The target is a CBS domain protein from Propionibacteriales.

Target sequence: MTLVREVMTAGPIGLPEDATLTDAAREMRSKNVGALFTFSDTGVRGMVTDRDIVVRGLAEGADPDTTPVQDVASESLVTVQASSSTDEAARLMQEQGVRRLPVVDGDEVVGLVSLEDLAAR

Starting nanobody, numbered sequentially along the chain: EVQLVESGGGLVQPGGSLRLSCTTSTSISRFAVTGWYRQAPGKQRELVASIYSPGYIKYADSMKGRFTISRDNARNTVFLEMNNLTTEDTAVYYCNAERLRFSSPSEEYWGQGTQVTVSS

Computed backbone of the complex, before any changes:
């Protein structure tokens, strides 16, 4: 049984909600990830993906150097526990129609897992 | 428990430089953001600079070009290099770190502060 923590991208990798789409794209490249958390002054506000930037940002004519990342982010998130099996994570992704899930340990944000992470196992 | 310990403060003449250090008692990579705030006498605490987990850096507008934040994850340390200091930079400088919670507000940790005094 393989655990989510064994294959996930570790760490609370994200940006403040007012960072730009360009900022987000640069960090995605730097960390080789397709998604980032977005933060408000109180904590996690949402998650933004490379697809969000393209489809909800650029395709809508947004200026990537001035548009806040939160404008294209998703705010309703389903999470998976770091101690869950990779089979459970895959099931949740299929049920929720998502390719990525936030990973938590209790309530602490500890990482992000993608379909590609699961396939590499 | 998480502890943040600042060092590097002191007295410096105008035009001088200082390097502040903040060492965390736990792995710095667990924090979503780490950074520096300052509070001058009679003023509100204000952001100086912060560095986010992937490496994204945010500076307060007034710190442009004079201050540099950096991080050494292996040493669990965040730094603030302050150059070309003026008397208006006199303040207590505080290290800050946030641990991200999903359903609850982030957990904030603060150091006790280090005094920076710029005077001739």
């Amino acid at each position: 049984m393989t655990l989510v923590r064994e294959v996930m991208t570790a760490g609370p990798i994200g940006l403040p909600e007012d960072a730009t789409l360009t900022d987000a794209a640069r960090e995605m490249r730097s960390k080789n990830v397709g998604a980032l958390f977005t933060f408000s002054d109180t904590g996690v506000r949402g998650m933004v993906t490379d697809r969000d930037i393209v489809v909800r940002g650029l395709a809508e004519g947004a200026d990537p150097d001035t548009t806040p990342v939160q404008d294209v982010a998703s705010e309703s998130l389903v999470t998976v526990q770091a101690s869950s099996s990779t089979d459970e994570a895959a099931r949740l992704m299929q049920e929720q129609g998502v390719r990525r899930l936030p990973v938590v340990d209790g309530d602490e944000v500890v990482g992000l897992v993608s379909l590609e992470d699961l396939a590499a196992r | 428990e998480v502890q943040l310990v600042e060092s590097g403060g002191g007295l410096v003449q105008p035009g001088g430089s200082l390097r502040l250090s903040c060492t965390t008692s736990t792995s710095i990579s667990r924090f979503a953001v780490t950074g520096w705030y300052r509070q001058a006498p009679g003023k509100q605490r204000e952001l100086v600079a912060s560095i986010y987990s992937p490496g994204y850096i945010k500076y307060a507008d007034s710190m442009k070009g004079r201050f540099t934040i950096s991080r050494d994850n292996a040493r669990n340390t965040v730094f603030l290099e302050m150059n070309n200091l003026t008397t208006e930079d006199t303040a207590v400088y505080y290290c800050n770190a946030e641990r991200l919670r999903f359903s609850s507000p982030s957990e904030e940790y603060w150091g006790q502060g280090t005094q920076v005094t710029v005077s001739s």

All structures and binding effects here were computed from a model of the interface, and none was measured.

## Round 1: Tyr52 to Ser

Tyr52, in the binder's CDR2, lay against the target's Leu15, Pro16 and Phe39. Changing it to Ser was expected to leave affinity intact, and the starting design remained the running best.

Serine only grazed those residues, and the salt bridge from binder Lys58 to target Asp18 disappeared. Binder Val33 reached target Phe39, however, and Arg101 gained a backbone hydrogen bond to target Val44. These gains may have offset losing the ring.

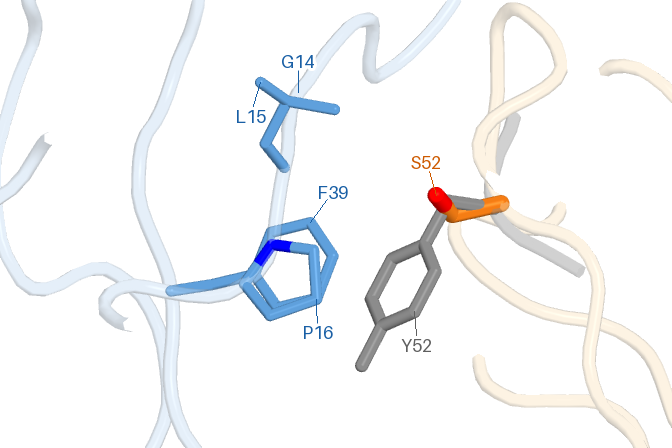
Tyr52 to Ser beside target Gly14, Leu15, Pro16 and Phe39, with the old side chain gray, the new one orange and target residues blue. Dashes in these pictures mark polar contacts in a single prediction; the text follows the consensus of the predictions, so the two can differ.

## Round 2: Leu100 to Tyr, Arg101 to Lys

In CDR3, Leu100 sat among target Pro12, Phe39, Gly43, Val44 and Val109, while Arg101 rested against Asp107 and Glu108. The takeaway for this pair was that predicted binding held steady, and neither edit was kept.

Tyrosine touched only Phe39 and Gly43 but preserved the backbone hydrogen bond to target Val109. Lysine kept arginine's charge and partners, so the loop's basic arrangement seemed to survive.

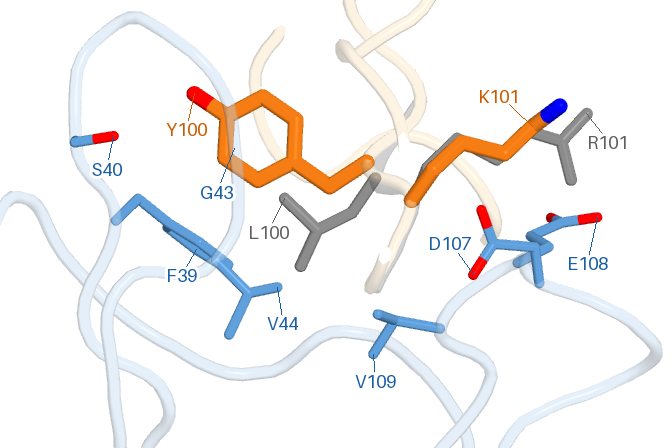
Leu100 to Tyr and Arg101 to Lys, with target Phe39, Gly43, Asp107, Glu108 and Val109.

## Round 3: Arg30 to Asn, Phe102 to Leu

Arg30 in CDR1 formed a salt bridge with target Glu108. Phe102 in CDR3 occupied a largely hydrophobic patch of target Val44, Leu77, Thr79, Val104 and Val109. With both edits, predicted binding went down against the running best.

Asn30 lost the bridge. Leu102 kept its backbone bond to target Asp107, but its side chain reached only that residue and Thr79. Poorer coverage of the patch may have mattered, though the edits could not be separated.

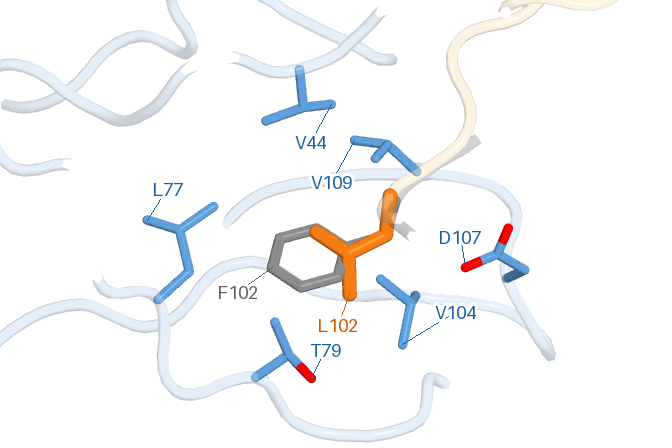
Phe102 to Leu, with target Val44, Leu77, Thr79, Val104, Asp107 and Val109.

## Round 4: Tyr52 to Leu, Pro54 to Gln, Tyr56 to Arg, Arg99 to His

Tyr52 touched target Leu15, Pro16 and Phe39; Pro54 touched Ile13, Gly14, Glu27 and Lys31; and Tyr56 stretched from Leu15 and Pro16 to the helix bearing Asp23 and Glu27. Arg99 in CDR3 leaned on target Glu108. With all four replaced, the binder was predicted to hold the target far more loosely.

The variant could not be placed reliably, so its contacts offered no explanation. Changing so much of CDR2, including its rigid proline, may have unsettled the loop.

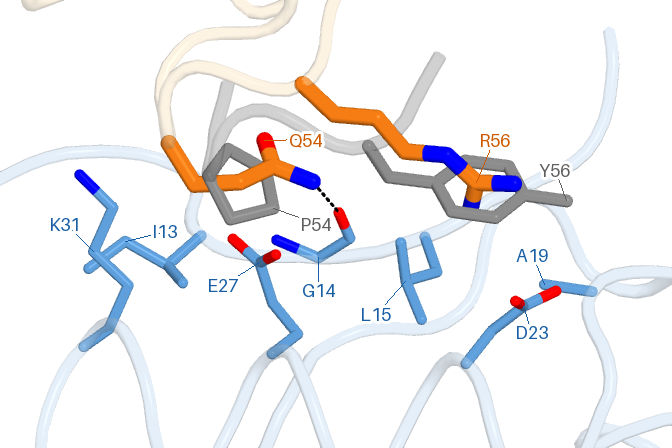
Pro54 to Gln and Tyr56 to Arg, with target Ile13, Gly14, Leu15, Asp23, Glu27 and Lys31.

## Round 5: Phe31 to Ile, Pro54 to Met, Gly55 to Phe, Tyr56 to Arg

Phe31 in CDR1 just brushed target Pro12, and Gly55 brushed Glu27. On either side of Gly55, Pro54 and Tyr56 covered the target's Ile13–Pro16 stretch and adjoining helix. Following these edits, the modelled complex showed impaired binding.

Arg56 formed salt bridges with target Asp18 and Asp23, and Phe55 met Arg26, Glu27 and Ser30. Ile31 remained peripheral. Met54 found no lasting partner, though, and binder Lys58 lost its own bridge to Asp18. The new charge pairs apparently did not compensate for the disturbed fit.

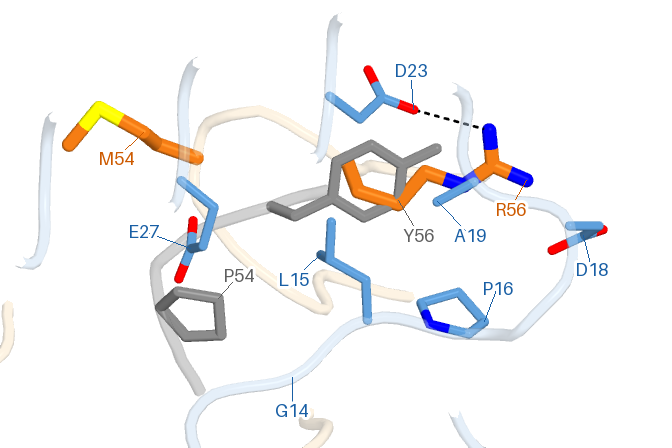
Tyr56 to Arg and Pro54 to Met, with target Leu15, Pro16, Asp18, Asp23 and Glu27.

## Round 6: Arg30 to Tyr, Ser104 to His

Arg30 paired with target Glu108, and Ser104 in CDR3 hydrogen-bonded to target Asp107 through both backbone and side chain. One would have expected this variant to bind far more weakly than the running best.

Tyr30 still hydrogen-bonded to Glu108, as did His104 to Asp107, although the salt bridge and that backbone bond were gone. Such modest changes did not explain so large a drop.

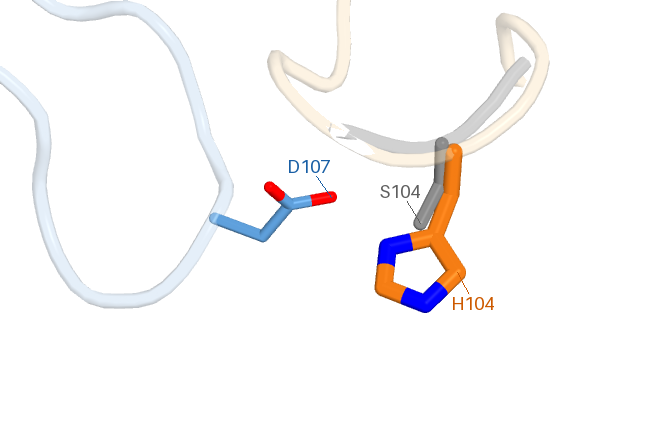
Ser104 to His beside target Asp107.

## Round 7: Leu100 to Trp

Leu100 nestled between target Pro12, Phe39, Gly43, Val44 and Val109. Tryptophan here was expected to lower affinity.

It kept the backbone bond to Val109 but lay against Gly14 and Phe39, and the binder's Ala32 and Tyr52 both lost contact with Phe39. Since tyrosine had been tolerated in round 2, the larger double ring probably crowded its neighbours off this shared surface.

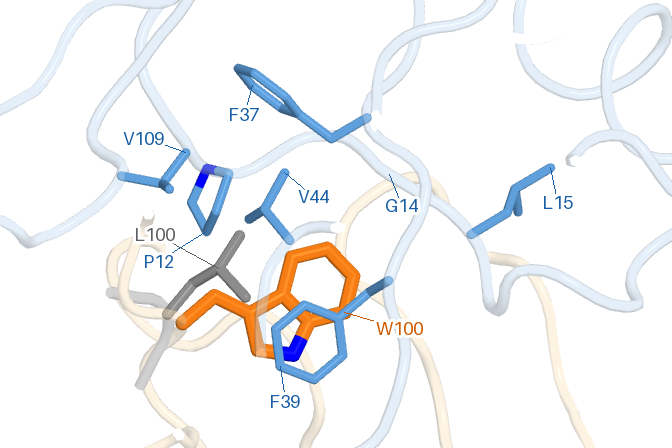
Leu100 to Trp, with target Pro12, Gly14, Phe39, Val44 and Val109.

## Round 8: Arg30 to Ile

This edit replaced only the arginine that bridged to target Glu108. Predicted binding held steady, and the running best stayed as it was.

Isoleucine merely skimmed target Pro12 and Glu108, so the bridge appeared dispensable. That cast more suspicion on the accompanying edits in rounds 3 and 6, without clearing Asn30 or Tyr30.

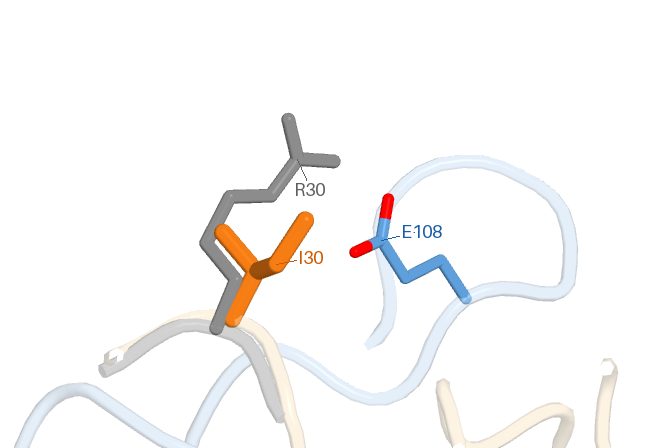
Arg30 to Ile beside target Glu108.

## Round 9: Phe102 to Asp

Phe102 covered the target patch around Val44, Leu77, Val104 and Val109, and its backbone bonded to Asp107. With aspartate there, predicted binding fell far below the running best.

No dependable binding geometry emerged. A carboxylate would be costly to bury among these hydrophobic side chains and could also be repelled by Asp107.

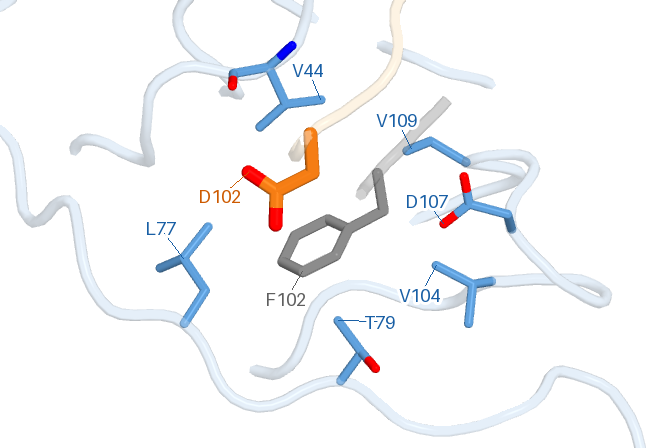
Phe102 to Asp, laid onto the earlier design's pose, with target Val44, Leu77, Val104, Asp107 and Val109.

## Round 10: Tyr52 to Phe, Ser103 to Asp, Ser104 to Ala, Ser106 to Asp

Tyr52 contacted target Leu15, Pro16 and Phe39. In CDR3, Ser103 and Ser104 hydrogen-bonded to target Asp107, and Ser106 made a backbone bond with Thr42. Once these four edits were made, the binder was predicted to bind much more loosely.

Its position on the target was again uncertain. The likeliest problem was two new negative charges near the target's Asp41, Asp107 and Glu108, although neither was tested alone.

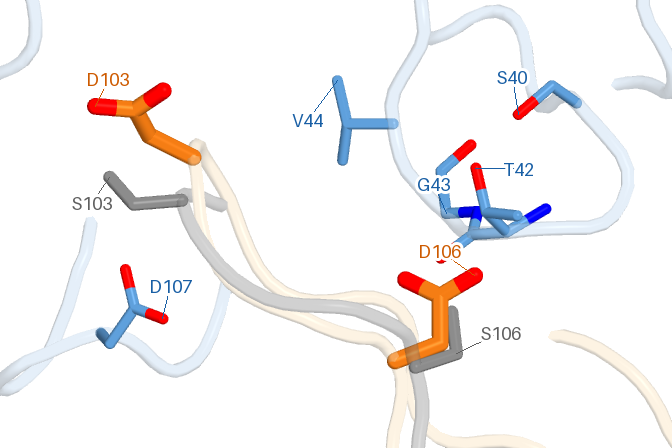
Ser103 to Asp and Ser106 to Asp, laid onto the earlier design's pose, with target Thr42, Gly43 and Asp107.

## Round 11: Arg101 to Leu

Arg101 lay along target Asp107 and Glu108 without forming a salt bridge. Following the edit to leucine, the complex showed improved predicted binding, and this variant became the running best.

Leucine touched the same two residues. Binder Ser53 gained a hydrogen bond to the backbone of target Pro12, while Ser104 and Ser106 lost backbone bonds. The contacts gave no clear explanation, but a less flexible side chain may have provided the same surface without an unpaired charge.

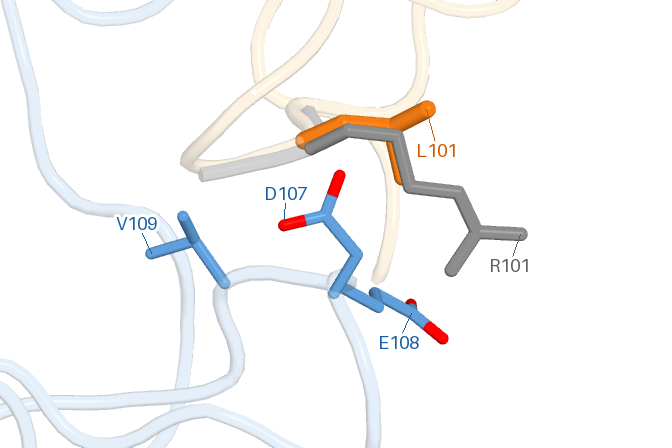
Arg101 to Leu, with target Asp107, Glu108 and Val109.

## Round 12: Pro54 to Leu, Tyr56 to Thr, Arg99 to Asn, Leu101 to Glu

Pro54 and Tyr56 spanned the target's Ile13–Pro16 stretch and the helix at Glu27. Arg99 touched target Glu108, and Leu101 touched both Asp107 and Glu108. One would have expected this variant to bind far more weakly than the running best.

The model could not settle on a placement. Glu101 would have faced two acidic residues, and Pro54 had again been removed; either could have contributed, as could the other edits.

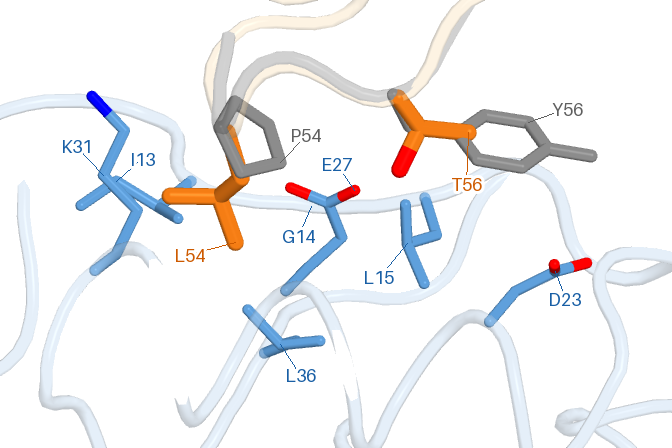
Pro54 to Leu and Tyr56 to Thr, laid onto the earlier design's pose, with target Ile13, Leu15, Asp23, Glu27 and Lys31.

## Round 13: Ala32 to Val, Tyr56 to Leu

Ala32 in CDR1 touched target Pro12 and Phe39, while Tyr56 contacted Leu15, Pro16, Ala19, Asp23 and Glu27. The pair was expected to raise affinity, and both edits joined Leu101 in the running best.

Val32 additionally reached target Gly14. Leu56 gave up Pro16 and Ala19 but gained a backbone hydrogen bond to Glu27, and binder Pro54 now met target Leu15 while leaving Lys31. Together the edits may have seated CDR1 and CDR2 more snugly.

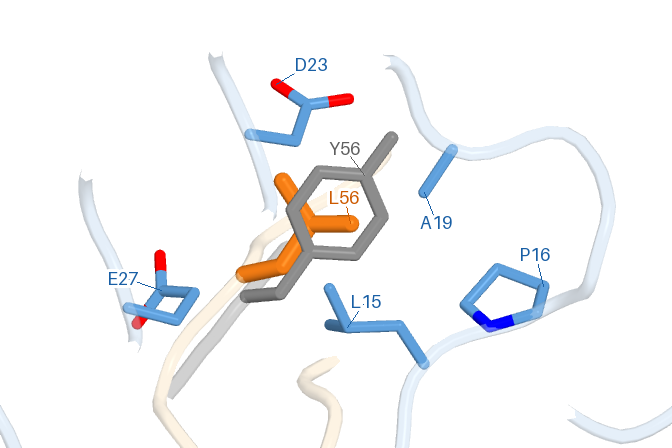
Tyr56 to Leu, with target Leu15, Pro16, Ala19, Asp23 and Glu27.

## Round 14: Gly55 to Phe

In the running best, Gly55 made a backbone hydrogen bond to target Glu27. The takeaway for phenylalanine here was that predicted binding deteriorated, and the edit was dropped.

The ring reached target Arg26 and Ser30, but the Glu27 bond vanished, as did binder Ser53's bonds to the backbone of target Pro12 and Gly14. Glycine probably allowed a close turn that a bulky residue disturbed, consistent with round 5.

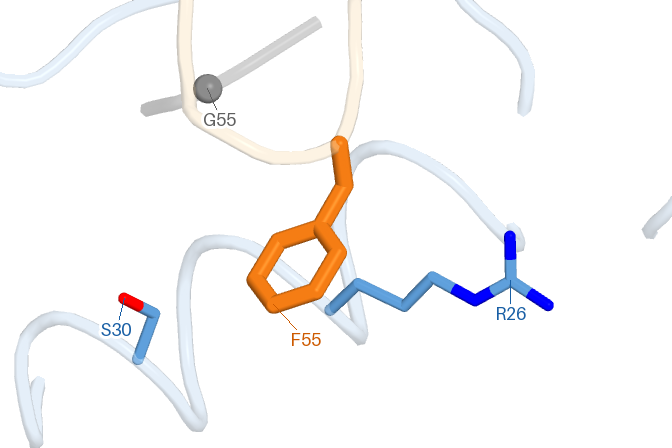
Gly55 to Phe, with the old binder laid onto the new pose, beside target Arg26 and Ser30.

## Round 15: Ser53 to Asn, Phe102 to Ile, Ser104 to Gly, Ser106 to Pro

Ser53 bonded to the backbone of target Pro12 and Gly14. Phe102 filled its hydrophobic patch, with backbone bonds to target Val44 and Asp107. Ser104 hydrogen-bonded to Asp107, and Ser106 had no persistent partner. With these edits, predicted binding went up against the running best, and all four were kept.

Asn53 settled against target Pro12 and Ile13. Ile102 lost Val44 and Leu77 but retained Val104 and Val109, which leucine had missed in round 3. Gly104 made little contact, Pro106 met target Asp41 and Gly43, and binder Leu100 reached target Phe37. Glycine and proline may have favored a better-fitting CDR3 turn, but no single edit could be credited.

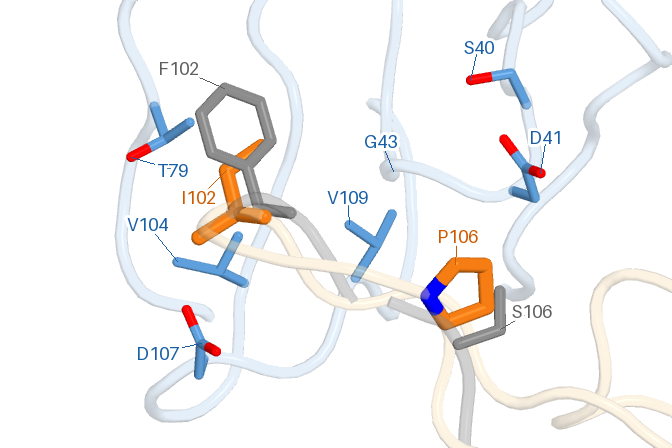
Phe102 to Ile and Ser106 to Pro, with target Asp41, Gly43, Thr79, Val104, Asp107 and Val109.

## What the predictions favor

The best design combined the edits of rounds 11, 13 and 15. It had a confidently modelled interface and was predicted to bind far better than the start.

Final sequence: EVQLVESGGGLVQPGGSLRLSCTTSTSISRFVVTGWYRQAPGKQRELVASIYNPGLIKYADSMKGRFTISRDNARNTVFLEMNNLTTEDTAVYYCNAERLLISGPPEEYWGQGTQVTVSS

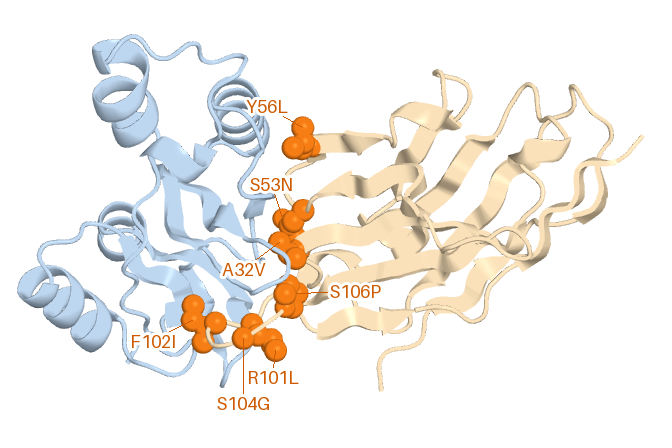
The whole final complex, with the target pale blue, the binder pale orange and side chains that differ from the start as orange spheres.

The predictions favor a hydrophobic CDR3 core held by backbone bonds from binder positions 100 and 102 to target Val109 and Asp107. Leucine suits position 100 beside target Phe39, and it outperformed arginine at 101 despite the acidic neighbours. Position 102 wants a nonpolar side chain that reaches target Val104 and Val109, as Phe and Ile did. Binder Ser103 and Arg99 supply polar partners for target Asp107 and Glu108.

On the other side, the favored designs place a small hydrophobic residue at binder position 32 and keep Pro54 and Gly55 against the target's Ile13–Leu15 stretch and Glu27, with leucine fitting at 56. The binder's Arg30 salt bridge and Tyr52 ring each appeared dispensable.

The predictions argue against tryptophan at 100, a bulky ring at 55 and aspartate at 102. Less certainly, because those edits came in groups, they also disfavor replacing Pro54 or adding acidic residues elsewhere in CDR3.